User: What chemical problem does this site pose? The target is an SRPBCC family protein from Hyphomicrobiales, and the binder is a 64-residue minibinder.

Target: MEQRETLVAISVPLDGAEQRWRRLYGTPEFIEWLDSALPLLRTTVIGGETEPYDQVDAIFHEYIIGERMQFDRRFKKLARKPDKFVWEFKTLDIRIFGWIPMRDVFICTFGDMKDEIETRRLYGRYIAQTIYVRNTLDLDEPKYVPCAEYDDVLSDA

Starting binder: MIERRRVPVVIVDDDDTLTAAEQLVDDVVSSGEEAFVVVRNGRRLSPAMRRRARELPYLVFRRR

Predicted complex (target, then binder):
Amino acid sequence: MEQRETLVAISVPLDGAEQRWRRLYGTPEFIEWLDSALPLLRTTVIGGETEPYDQVDAIFHEYIIGERMQFDRRFKKLARKPDKFVWEFKTLDIRIFGWIPMRDVFICTFGDMKDEIETRRLYGRYIAQTIYVRNTLDLDEPKYVPCAEYDDVLSDA
Amino acid sequence: MIERRRVPVVIVDDDDTLTAAEQLVDDVVSSGEEAFVVVRNGRRLSPAMRRRARELPYLVFRRR
């Protein structure tokens, strides 16, 4: 993996009482977005007090320490026919796409502003691209959890 | 601040490295760290290691 095959571990600073409960990874392309694009984005939410970078930092922190991810507001499986088991993190401004290779492990593939995704109808594109990344990644089978229930994909600390 | 971390990689590509990898993975996992396991040259992890991989914080990759 240090040979730039696929994945980079993502973390946030933890307080002394906190423990790393879940794991978070990104593809090289996602990491580039995280480094180069995300810090430049500005909130478009009326009355919004936090910028997108801080929103993502906060939701990654919540995920990593094992907090309950409020289903359908913070964390969601994206519907498709047939189901492709692509998931998203949701903040006020940001959607982050990825999938779950095993419980408490999330692989991020793409992120973008919610308003851009909705205006330009990019959900289908990001889902298809996530499936392509998953199919080409050389993870041992099974490459993802084929279950939609919260407890099959996450546990809480 | 969002940070990145290196993940140790354990290579399994022959019988000697399979035995050593099983011990190294146990050591990494029992210390609370994460690891990526890369299996090459048609090797297979033992059933016990595959069960551990599903329960513990490491990912398994298969390469030629």

Reply: A binder has to satisfy backbone, hydrophobic and charged groups together. The target offers a strand edge at Ala9 and Ser11, nonpolar surfaces around Leu34 and Tyr25, and an acidic loop carrying Asp138 and Asp140. Every structure and outcome here is computed, with nothing measured in an assay.

User: The first step swaps binder leucine 59 to phenylalanine and arginine 62 to glutamine. Leu59 rests against target Tyr25, Pro101, Met102 and Leu139, while Arg62 pairs backbones with Asp138 and touches Asp140. Keep, cut or indifferent?

Reply: Cut; predicted binding worsens sharply, leaving no reliable placement. The ring may crowd its site, or the acidic loop may need the positive charge.

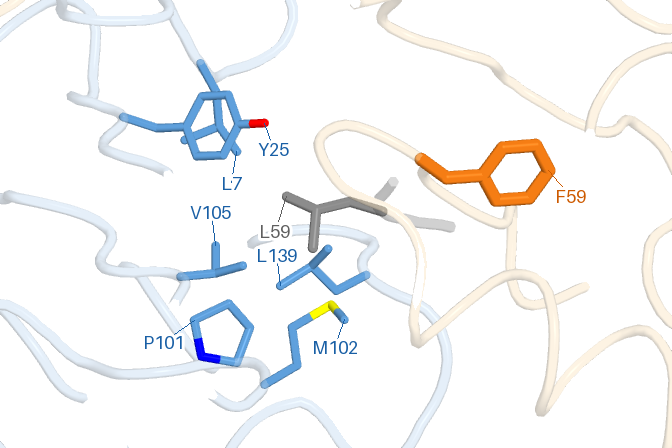
Leucine 59 to phenylalanine, overlaid on the earlier pose near target Tyr25, Pro101 and Leu139, with the old side chain gray, the new orange and target residues blue. The close-ups each come from a single predicted structure, whose polar contacts are dashed; the discussion ignores those that don't recur across predictions.

User: Binder Arg63 forms a salt bridge with target Asp138. Does arginine 63 to asparagine hurt?

Reply: Yes, predicted binding suffers greatly, and the binder's position becomes uncertain. Asparagine is shorter and neutral, so this lone swap suggests Asp138 needs a long, positive partner.

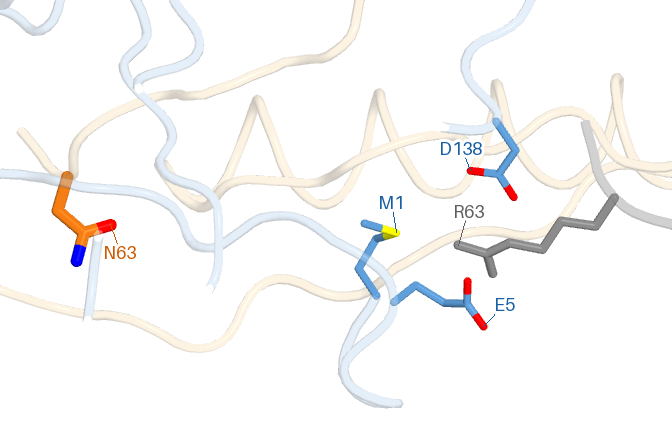
Arginine 63 to asparagine, overlaid on the earlier pose near target Asp138.

User: Take binder methionine 1, glutamate 55 and proline 57, each to tyrosine. Met1's backbone hydrogen-bonds to target Asp57, Glu55 has no lasting contact, and Pro57 touches target Arg23. How does recognition change?

Reply: Modelled recognition becomes much worse, with no trustworthy complex. The added rings may be too bulky, though none is tested alone.

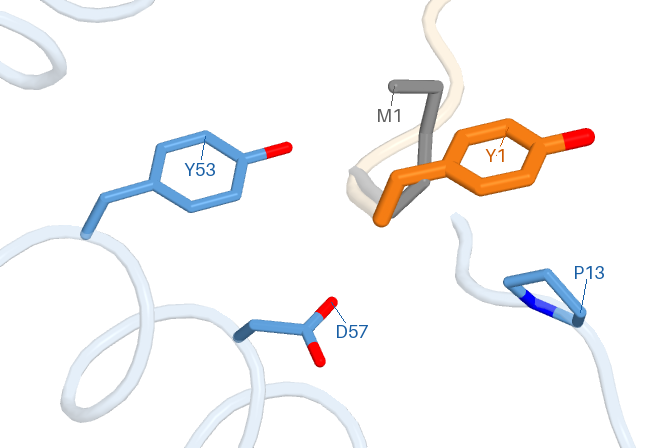
Methionine 1 to tyrosine, near target Pro13, Tyr53 and Asp57.

User: Next come binder isoleucine 2 to methionine, arginine 6 to glutamine and valine 60 to threonine. Ile2 nestles among target Leu34, Tyr53, Val56, Asp57 and Phe60; Arg6 touches Glu2; Val60 pairs backbones with Asp140. What is the expected effect?

Reply: Binding is expected to diminish greatly, and no dependable arrangement emerges. Flexible methionine may fill the hydrophobic pocket less well than branched isoleucine, but the other swaps could contribute.

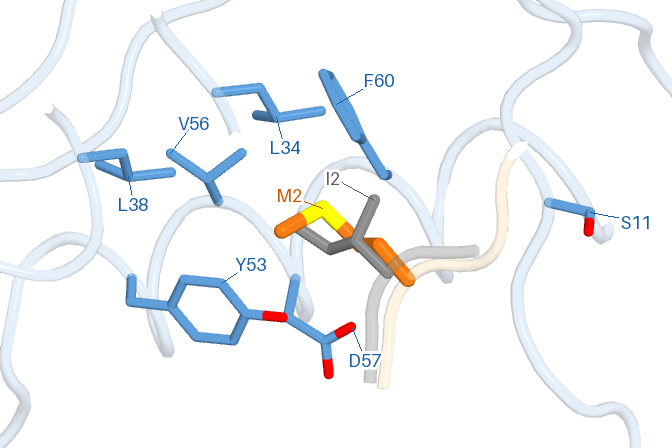
Isoleucine 2 to methionine, among target Leu34, Tyr53, Val56 and Phe60.

User: Binder Ala21 is in a helix, with no persistent target contact. Is alanine 21 to glutamine better, worse or a tie?

Reply: A predicted tie. Glutamine also stays off the target, which probably explains it. The starting design remains the current lead.

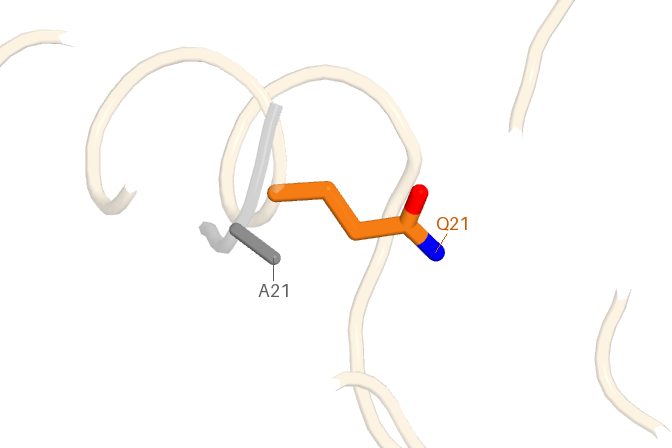
Alanine 21 to glutamine, with no target residue close enough to draw.

User: Give me a call on binder glutamate 22 to arginine, proline 57 to glycine and valine 60 to isoleucine. Glu22 lies off the interface, Pro57 meets target Arg23, and Val60 lies against Asp140.

Reply: Keep; predicted binding improves, making this the current lead. Arg22 stays off the target, Gly57 only grazes it, and Ile60 preserves the Asp140 contact and backbone bond. Binder Val7 gains target Tyr25, while Leu59 loses Met102. Glycine may let the loop settle differently, but the credit belongs to the group.

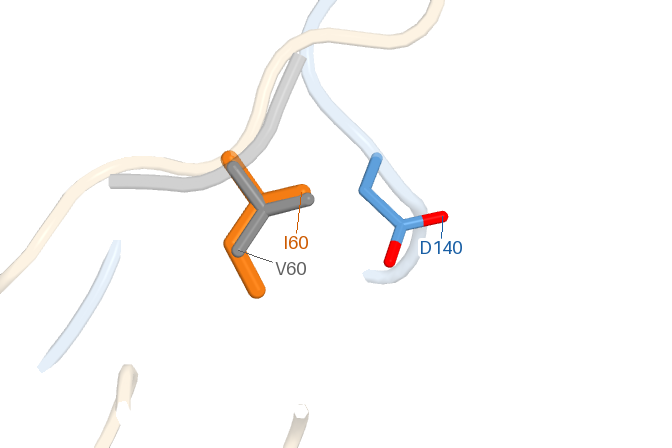
Valine 60 to isoleucine, beside target Asp140.

User: Do binder isoleucine 2 to valine, phenylalanine 61 to tyrosine and arginine 63 to glutamate hurt? Ile2 fills the target's Leu34 pocket, Phe61 touches Leu7 and Leu137 through Leu139, and Arg63 bridges to Asp138.

Reply: Yes, predicted binding falls steeply, without a credible docking. Glutamate probably repels Asp138, consistent with the asparagine result. Valine could also underfill its pocket, and tyrosine brings a hydroxyl among leucines.

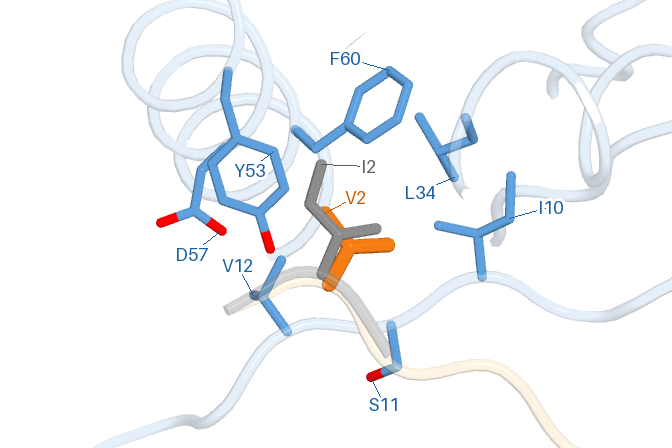
Isoleucine 2 to valine, near target Leu34, Tyr53 and Phe60.

User: How is recognition altered by binder arginine 50 to asparagine, arginine 54 to histidine and leucine 59 to methionine? Arg50 bonds to target Asp140 and Glu141's backbone, Arg54 touches Met102, and Leu59 meets Tyr25, Pro101, Val105 and Leu139.

Reply: Predicted recognition worsens drastically, and the binder finds no convincing position. Losing positive charge near the acidic loop is a plausible cause, as is replacing leucine's compact shape.

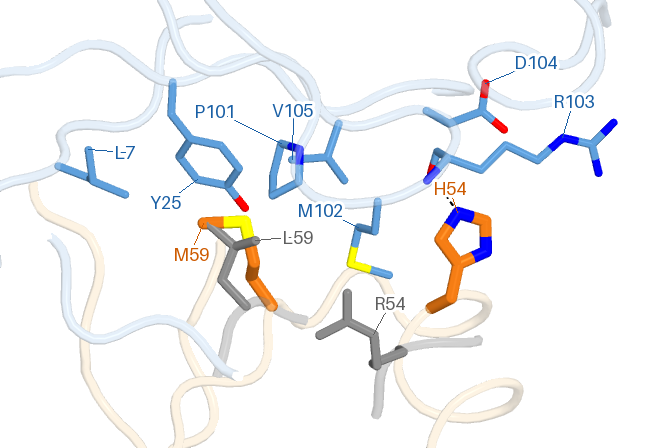
Leucine 59 to methionine and arginine 54 to histidine, near target Tyr25, Pro101 and Met102.

User: What should I expect from binder alanine 21 to glutamine with valine 29 to alanine? Neither helix residue holds a target contact.

Reply: Expect enhanced binding; both swaps join the current lead. Neither new residue engages the target, but binder Arg44 takes over from Arg50 at Asp140 and Glu141, and Arg63 lies less closely against Asp138. Gln21 alone tied on an earlier background, hinting at Ala29 or the combination. Any effect is presumably indirect.

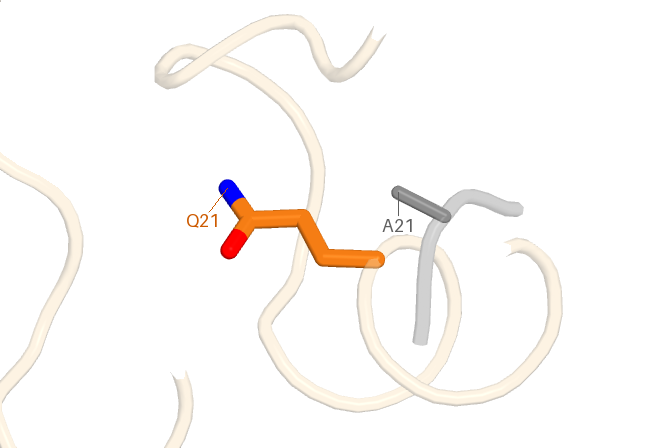
Alanine 21 to glutamine, with no target residue within drawing range.

User: How would you tag binder tyrosine 58 to leucine with phenylalanine 61 to leucine? Tyr58 brushes target Arg23 and Met102; Phe61 covers Leu7 and Leu137 through Leu139.

Reply: Far worse, by prediction. Leu58 only skims Met102, and Leu61 retains just Leu139. Binder Leu56 loses its backbone bond to Arg23, although Arg50 regains Asp140 and Ile11 meets target Met1. Leucine probably cannot span the surface that phenylalanine covers.

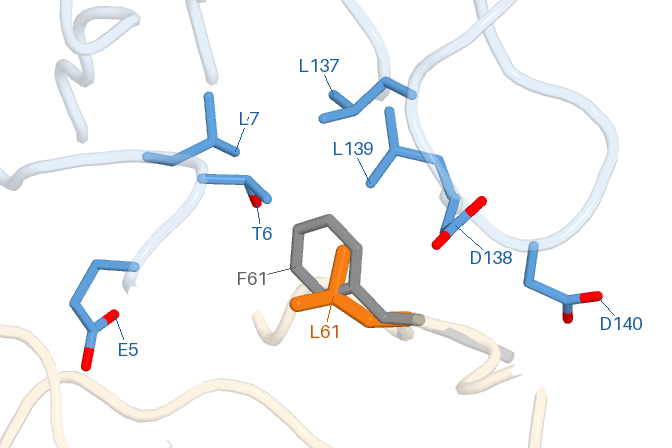
Phenylalanine 61 to leucine, near target Leu7, Leu137 and Leu139.

User: Keep or cut binder glutamate 3 to alanine, valine 38 to serine and arginine 50 to methionine? Glu3 hydrogen-bonds to target Ser11 through backbone and side chain and touches Pro13. Val38 is off the interface, and Arg50 now only grazes Asp140.

Reply: Cut; predicted binding worsens. Ala3 keeps only the backbone pairing, Ser38 stays off the target, and Met50 still grazes Asp140. Binder Arg44 loses its bonds to the acidic loop. These lost polar contacts may explain the decline.

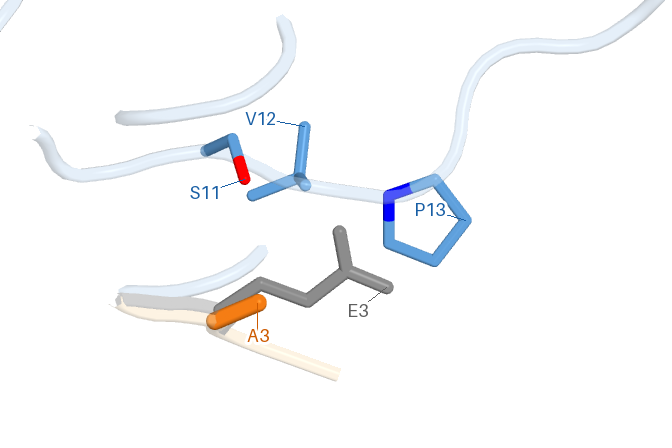
Glutamate 3 to alanine, beside target Ser11, Val12 and Pro13.

User: Do binder valine 38 to arginine and phenylalanine 61 to histidine hurt? Val38 is a strand residue without target contacts, and Phe61 sits against the target's leucines.

Reply: Yes, severely in the prediction, with no reliable complex. Polar histidine probably suits those leucines poorly, and arginine could disturb the binder's own fold.

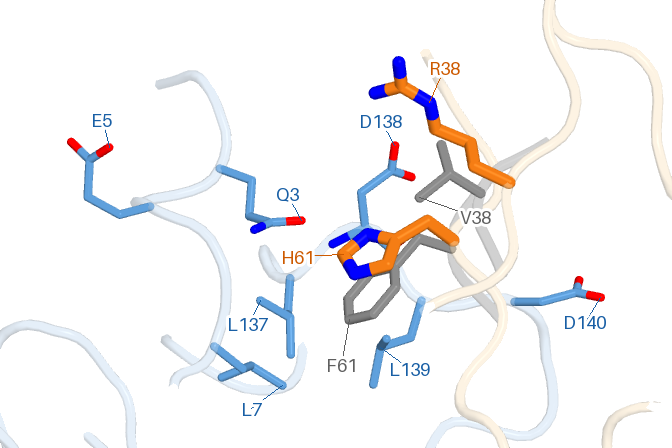
Phenylalanine 61 to histidine and valine 38 to arginine, with target Leu7, Leu137 and Leu139.

User: How does binder glutamate 3 to phenylalanine alone affect recognition? Glu3 still engages target Ser11 and Pro13.

Reply: Modelled recognition worsens. Phe3 keeps the backbone pairing and lies along Ser11, Val12 and Pro13, but cannot make the side-chain hydrogen bond. Binder Val7 loses Tyr25, Arg50 replaces Arg44 at the acidic loop, and Arg63 moves closer to Asp138. Together with alanine, this suggests polar bonding matters more here than added surface.

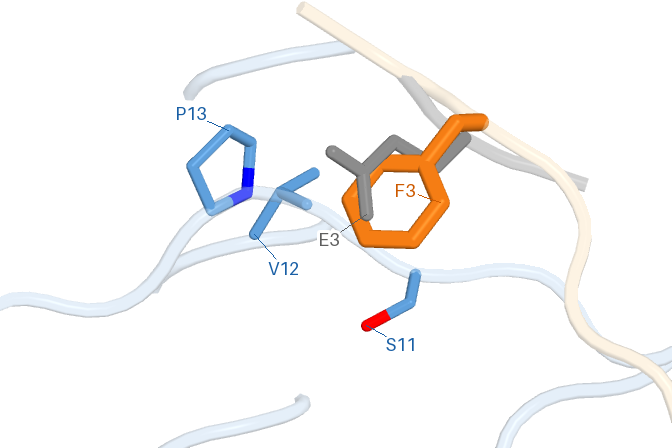
Glutamate 3 to phenylalanine, beside target Ser11, Val12 and Pro13.

User: What is expected of binder valine 7 to phenylalanine with valine 38 to histidine? Val7 touches target Ala9 and Tyr25; Val38 has no target partner.

Reply: Binding is expected to diminish. Phe7 meets the same partners, and His38 finds none. Binder Arg5 gains packing against Ser11 and Arg50 bonds to the acidic loop, but Glu3 loses its side-chain bond to Ser11. The ring may nudge the strand, though the contacts don't settle the cause.

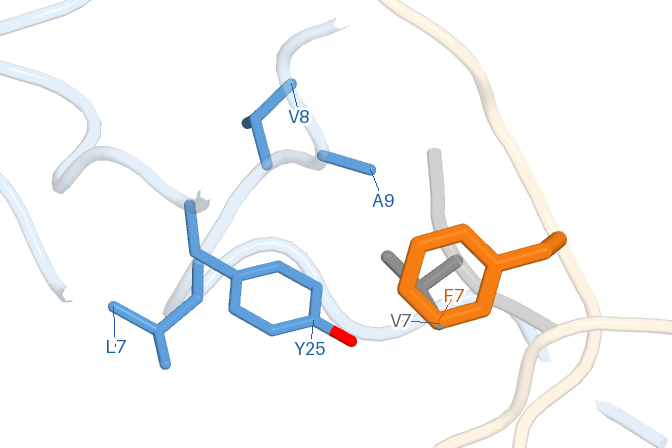
Valine 7 to phenylalanine, near target Ala9 and Tyr25.

User: Tag binder arginine 5 to methionine with phenylalanine 61 to leucine. Arg5 pairs backbones with target Ala9 and hydrogen-bonds to Ser11; Phe61 spans Leu7 and the acidic loop.

Reply: Much worse, as computed. Met5 keeps the backbone pairing, but both it and Glu3 lose side-chain bonds to Ser11. Leu61 again misses Leu7 and Leu137, supporting the idea that it is too small. New contacts from binder Arg50 to the acidic loop and Tyr58 to Arg23 apparently cannot compensate.

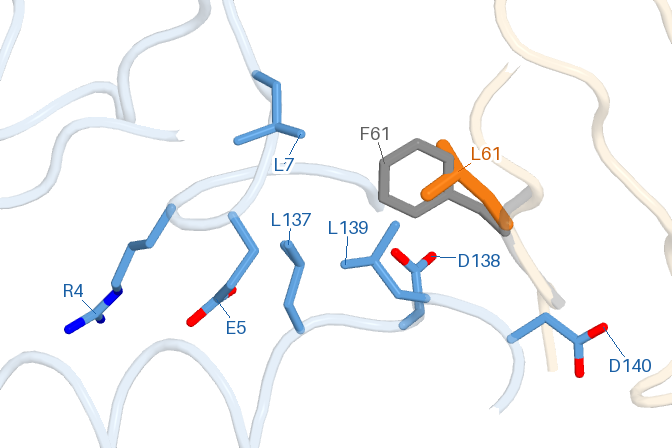
Phenylalanine 61 to leucine, near target Leu7, Leu137, Asp138 and Leu139.

User: What is your call on binder valine 39 to serine? Val39 is a strand residue with no regular target contact.

Reply: Keep; predicted binding improves, and this becomes the current lead. Ser39 also stays off the target. Binder Arg50 and Arg54 gain salt bridges to Asp140 as Arg62 loses its own, and Arg54 bonds to Glu141's backbone. The smaller residue may let the helix carrying Arg50 and Arg54 shift.

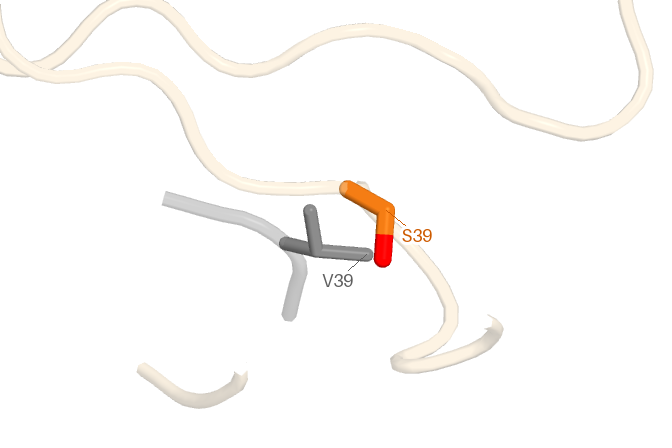
Valine 39 to serine, with no target residue near enough to show.

User: Which design is best overall?

Reply: That one, with a confidently modelled interface and a far better prediction than the start. It carries Gln21, Arg22, Ala29, Ser39, Gly57 and Ile60.

Final binder: MIERRRVPVVIVDDDDTLTAQRQLVDDVASSGEEAFVVSRNGRRLSPAMRRRARELGYLIFRRR

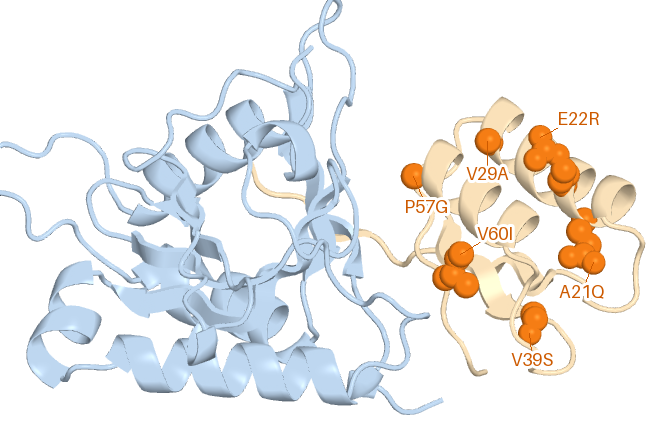
The whole final complex, with the target pale blue, the binder pale orange and side chains that differ from the start as orange spheres.

User: So what does this target want from a binder?

Reply: At the binder's N terminus, the predictions favor branched, hydrophobic Ile2 in the target's Leu34 pocket, Arg4 against Asp35, and backbone pairing with Ala9 and Ser11, supported by polar Glu3. At the C terminus, they favor compact Leu59 near target Tyr25, a large nonpolar ring at 61 across the leucines, and backbone bonds from 60 and 62 to the acidic loop. Binder Arg63 supplies positive charge at Asp138, while Arg44, Arg50 and Arg54 surround Asp140.

The predictions argue against removing the charge at 63 or the hydrogen-bonding side chain at 3. They also discourage shrinking Phe61, making it polar, or replacing Ile2 or Leu59, though those swaps always came with others. The modelled gains come from keeping these anchors and adjusting the scaffold and loop around them.